The starting design is a nanobody (VHH) of 116 residues, directed against a chromosomal replication initiator DnaA C-terminal domain-containing protein from Caudoviricetes.

Target sequence: MNCQKLKNDFINMKDKTLKEVCDILRKYDMNWEISLSYFVAGLFGVDRADMLSKDRSKDIVYARWFYWYVLREVCKKDYETIAQEVSIDDAIFVTSSIYQGISNMQELISSNSFYRDKWMIVKSMVSLKKPA

Starting nanobody sequence: QVQLVESGGGLVRTGGSLRLSCAASGSTLSNYLVKWYRQAPGLQREWIATIYQFGKTEYASSVEGRFTGSRENEETVYLYLNNLEPEDTAVYYCEVIAVFGPESYWGQGTQVTVSS

Numbering is sequential along each chain, not by an antibody scheme. All structures and effects on binding described here are computed rather than measured.

The nanobody meets a largely helical surface. Its CDR3 runs along target residues G42, L43 and K118, its CDR1 spans the target's K14–L18 stretch and D117, and its CDR2 reaches target L18, R116, M120 and L128. Mutations always refer to the nanobody, and each mutant is built on the best design so far and compared with it.

F100Y adds a hydroxyl to a CDR3 ring that packs against target M13, K14, V21, F39, G42 and L43. Following this mutation, the nanobody is predicted to bind less tightly. No reliable pose emerges, but the mostly nonpolar pocket probably makes a hydroxyl costly to bury.

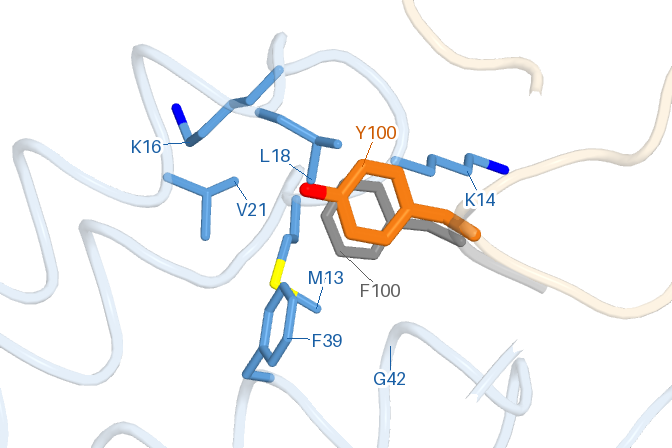
F100Y near target M13, V21 and F39, with the old side chain gray, the new one orange and target residues blue. Each close-up shows one of several predicted models, with close polar atoms joined by dashes; only those that persist from model to model count as bonds in the text.

F54N/F100D replaces two aromatic residues: F54 in CDR2, which lies on target L18 and L128, and F100 in its pocket. When the pair is introduced, the modelled complex is much weaker. Its placement is uncertain. Both mutations put polar groups against hydrophobic surface, and burying aspartate should be especially costly, though their effects cannot be separated.

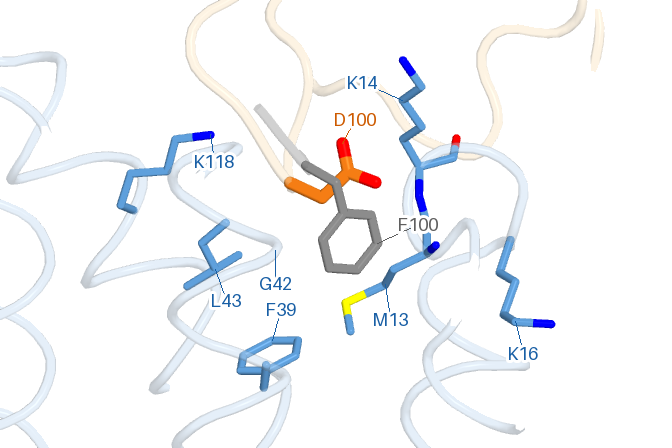
F100D laid onto the earlier design's pose, near target M13, F39 and L43.

G101L adds a side chain to a CDR3 glycine whose backbone hydrogen-bonds to the backbones of target G42 and L43, and also to K118. With the starting design as the baseline, it sharply lowers predicted affinity. No dependable pose is obtained. Such a close backbone approach probably leaves no room for leucine.

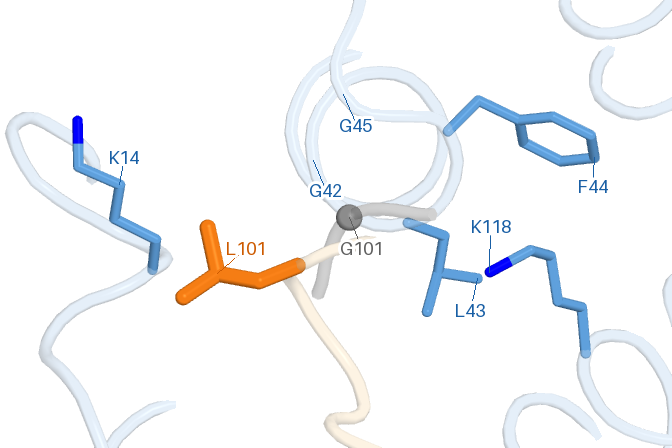
G101L beside target G42, L43 and K118.

Y52K replaces the CDR2 tyrosine resting on target M120. Following this mutation, the nanobody is expected to bind far less tightly. The new contacts cannot be assigned with confidence. A charged amine is plausibly a poor partner for methionine, and nearby target R116 may repel it.

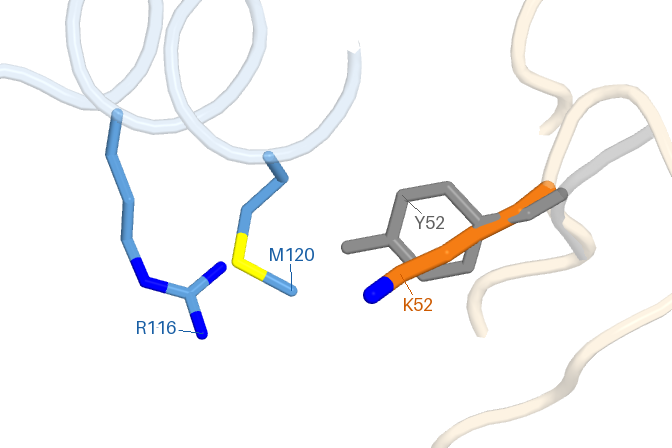
Y52K laid onto the earlier design's pose, with target R116 and M120.

I97R/P102Y alters both flanks of the CDR3 tip, where I97 grazes target D117 and P102 leans on target F114. When both are introduced, the computed complex is much weaker. The mutant has no well-defined pose. Added bulk or loss of the proline's rigidity could disturb the loop, but neither mutation can be singled out.

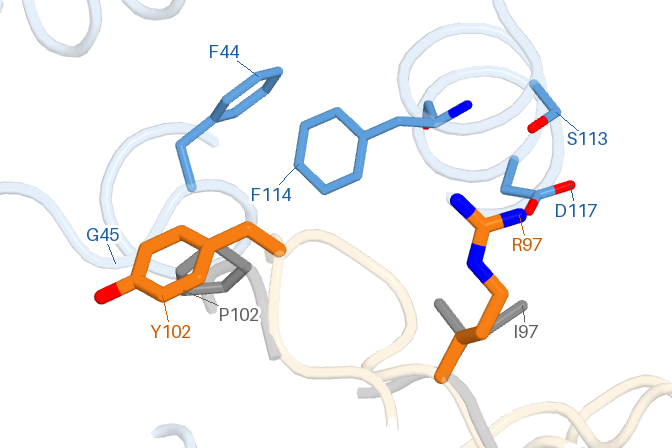
I97R/P102Y laid onto the earlier design's pose, near target F114 and D117.

N31K changes a CDR1 asparagine that hydrogen-bonds to the target backbone at K14, K16 and L18 and packs on T17. Relative to the starting design, it raises predicted affinity. K31 gives up those bonds and lies against target D15 and T17, while nanobody V99 gains contact with L18 and F100 loses contact with K14. A long, positive side chain probably suits this loop because of the acidic D15. N31K is carried forward.

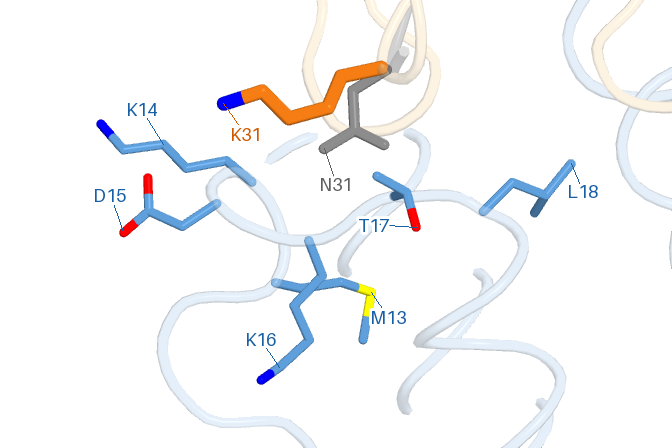
N31K beside target D15, K16 and T17.

Y52L puts an aliphatic residue in place of the tyrosine on target M120. Following this mutation, the nanobody is predicted to bind more tightly. L52 keeps the M120 contact and its neighbors shift: nanobody T50 reaches M120, K35 packs on D117 and the F54 backbone bonds to S124, while Q53 and P102 loosen from L18 and F114, respectively. Taken with the lysine result, this suggests that the site prefers a compact hydrophobic group. Y52L joins N31K in the best design so far.

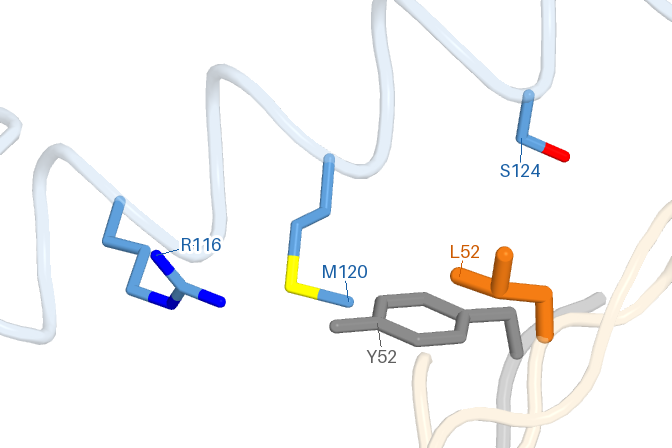
Y52L with target R116, M120 and S124.

S30I/P102G changes two peripheral residues: S30 in CDR1 brushes target T17, and P102 now only skims target L43, F44, G45 and F114. When the pair is introduced, the modelled complex is much weaker. I30 packs on T17, G102 makes no lasting contact, and nanobody K31 loses its packing on D15 and K16. Isoleucine may displace CDR1, glycine may make CDR3 too flexible, or both.

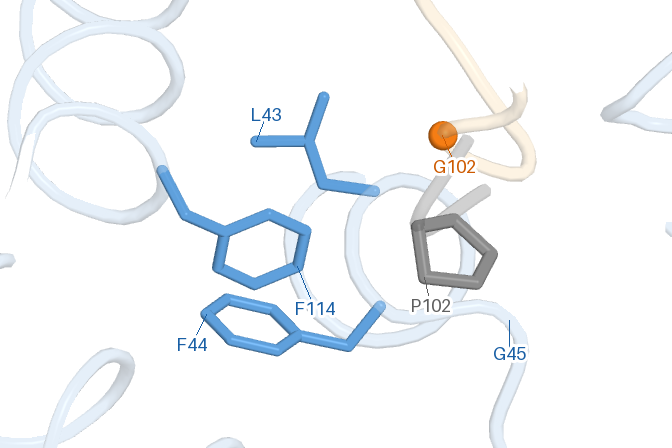
P102G near target L43, F44, G45 and F114.

S30I/G101A combines the same substitution beside target T17 with a methyl group on the glycine bonded to target G42, L43 and K118. Against the best design so far, it greatly lowers computed affinity. I30 again packs on T17, and K31 again comes away from D15 and K16. A101 touches target K14 but lacks the glycine's hydrogen bonds. Even a methyl group may be too large here, although S30I could share the responsibility.

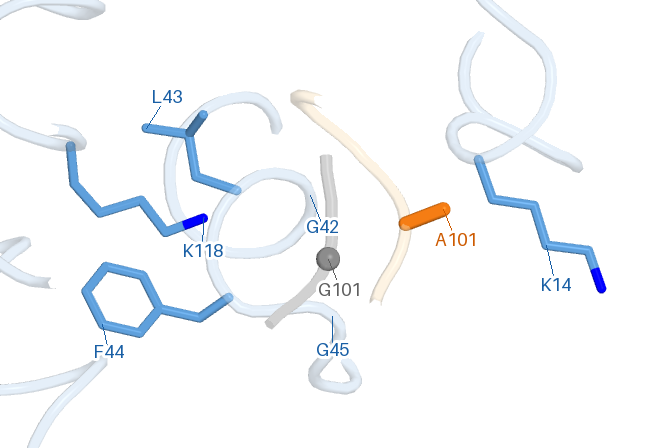
G101A with target K14, G42, L43 and K118.

A98S/P102A changes A98, whose backbone bonds to target K118, and the lightly engaged proline near target F114. Following these mutations, the nanobody is expected to bind less tightly. S98 keeps the bond and A102 packs on F114, but nanobody V99 leaves L18, and K31 loses its D15 hydrogen bond and T17 packing. The local contacts do not explain the decline; a subtle change in loop shape is possible.

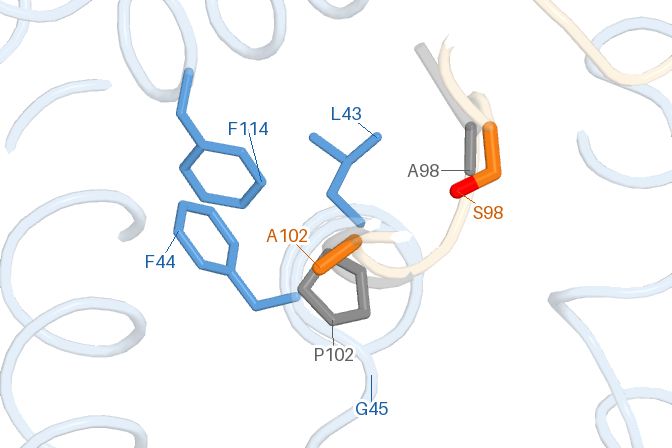
A98S/P102A with target L43, F44, G45 and F114.

Q53P/F54L alters adjacent CDR2 residues. Q53 has only marginal contact with target T17 and L18, while F54 packs on target K19 and L128 and bonds through its backbone to S124. When both are introduced, the predicted complex is tighter. P53 and L54 both settle on L18, L54 retains L128, and nanobody L33 packs on I121, although the S124 bond and the contact of T50 with M120 are lost. The pair probably covers the target's leucines better, and proline may steady the turn. Both are carried forward, their separate contributions unknown.

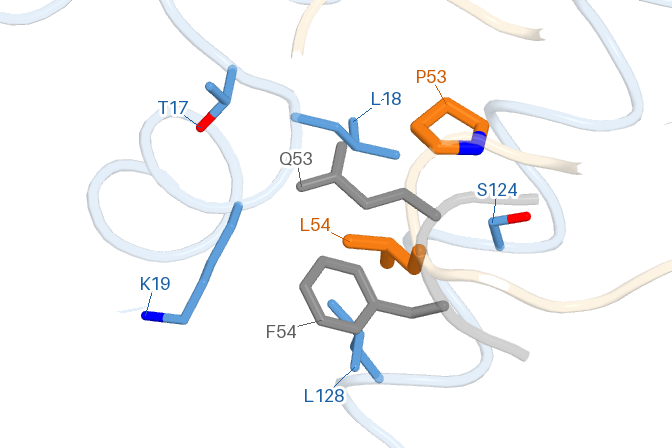
Q53P/F54L beside target L18, K19 and L128.

K31R exchanges the lysine that now packs on target D15, K16 and T17 and hydrogen-bonds to the D15 backbone. With the best design so far as the baseline, it leaves predicted affinity about the same. R31 reproduces these contacts, suggesting that either long, basic side chain serves. K31 is retained.

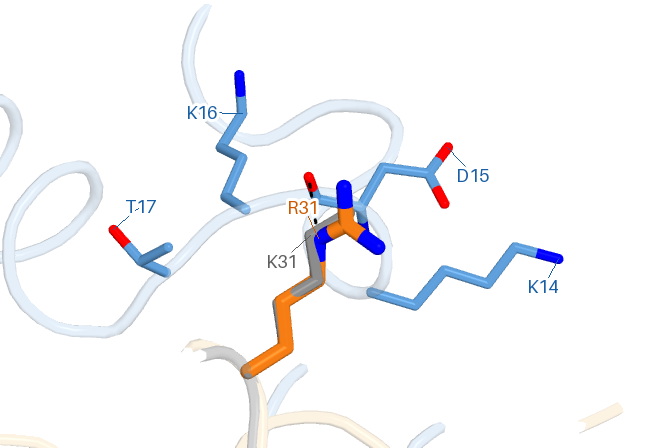
K31R beside target D15, K16 and T17.

G101T places a branched side chain on the glycine bonded to target G42, L43 and K118. Following this mutation, the nanobody is predicted to bind far less tightly. T101 touches target K14 instead of making those bonds. Nanobody A98 and V99 also lose their bonds to K118, and V99 leaves L18. In line with the leucine and alanine mutants, a side chain here appears to push CDR3 out of position.

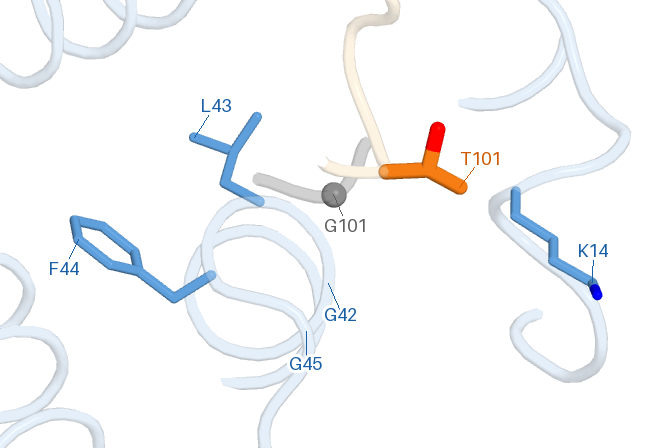
G101T with target K14, G42 and L43.

V99F/P102Y enlarges V99, which packs on target L18 and I121 and bonds through its backbone to K118, and P102, which grazes target F44 and F114. When the two rings are introduced, the computed complex is much weaker. F99 keeps the valine's contacts and Y102 packs on F114, but nanobody K31, L33 and K35 lose packing on K16, I121 and D117, respectively. The extra bulk may lift CDR1 from the target, though the responsible mutation is not isolated.

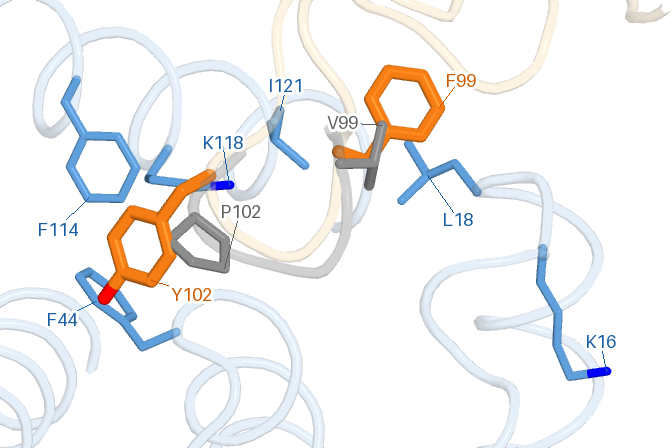
V99F/P102Y with target L18, F114, K118 and I121.

F100Y is now tested in the updated background, where F100 contacts target M13, L18, V21, F39, G42 and L43. Compared with the best design so far, it sharply lowers predicted affinity. Y100 hydrogen-bonds to the target K16 backbone and touches M13, K14 and G42, but leaves L18, V21, F39 and L43. The hydroxyl seems to draw the ring toward a polar partner at the expense of hydrophobic burial.

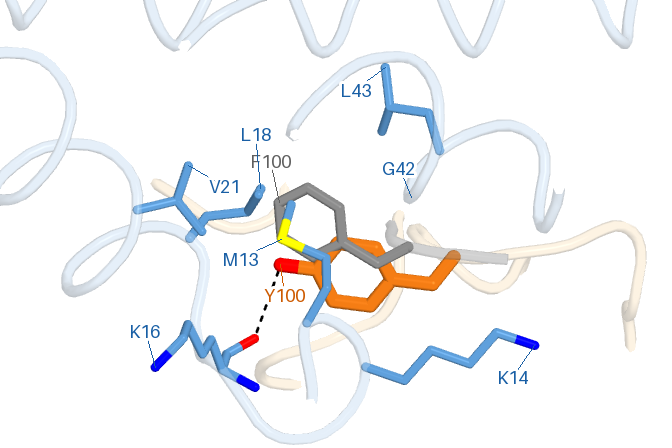
F100Y with target M13, K16, V21 and L43.

The best design overall is N31K/Y52L/Q53P/F54L. It has a confidently modelled interface and is predicted to bind far better than the starting design.

Final nanobody sequence: QVQLVESGGGLVRTGGSLRLSCAASGSTLSKYLVKWYRQAPGLQREWIATILPLGKTEYASSVEGRFTGSRENEETVYLYLNNLEPEDTAVYYCEVIAVFGPESYWGQGTQVTVSS

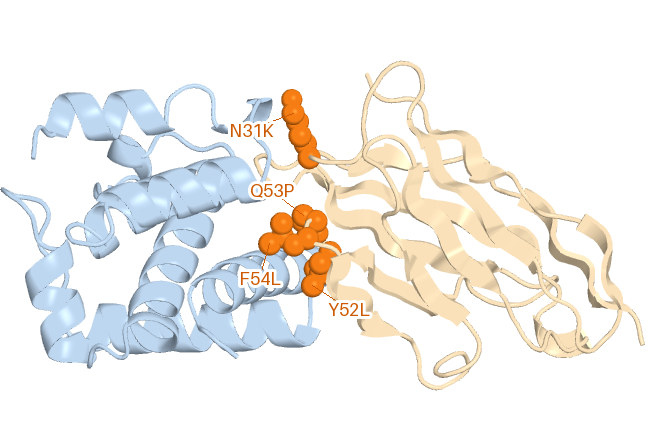
The final complex, with the target pale blue, the nanobody pale orange and side chains that differ from the start as orange spheres.

For this target, the predictions favor a CDR3 with phenylalanine at 100 in the pocket lined by target M13, L18, V21, F39 and L43, glycine at 101 against the G42–L43 backbone, and backbone bonds from positions 98, 99 and 101 to target K118. In CDR2 they favor compact hydrophobic residues: leucine at 52 on target M120, and proline and leucine at 53 and 54 over target L18 and L128. In CDR1 they favor lysine or arginine at 31 beside target D15. Nanobody L33 and K35 meet target D117, the latter through a salt bridge, but neither was varied.

The predictions argue against polar groups at 100, any side chain at 101 and positive charge at 52. Keeping S30, I97, A98, V99 and P102 also looks prudent, although these were changed only in double mutants, so their individual roles remain uncertain.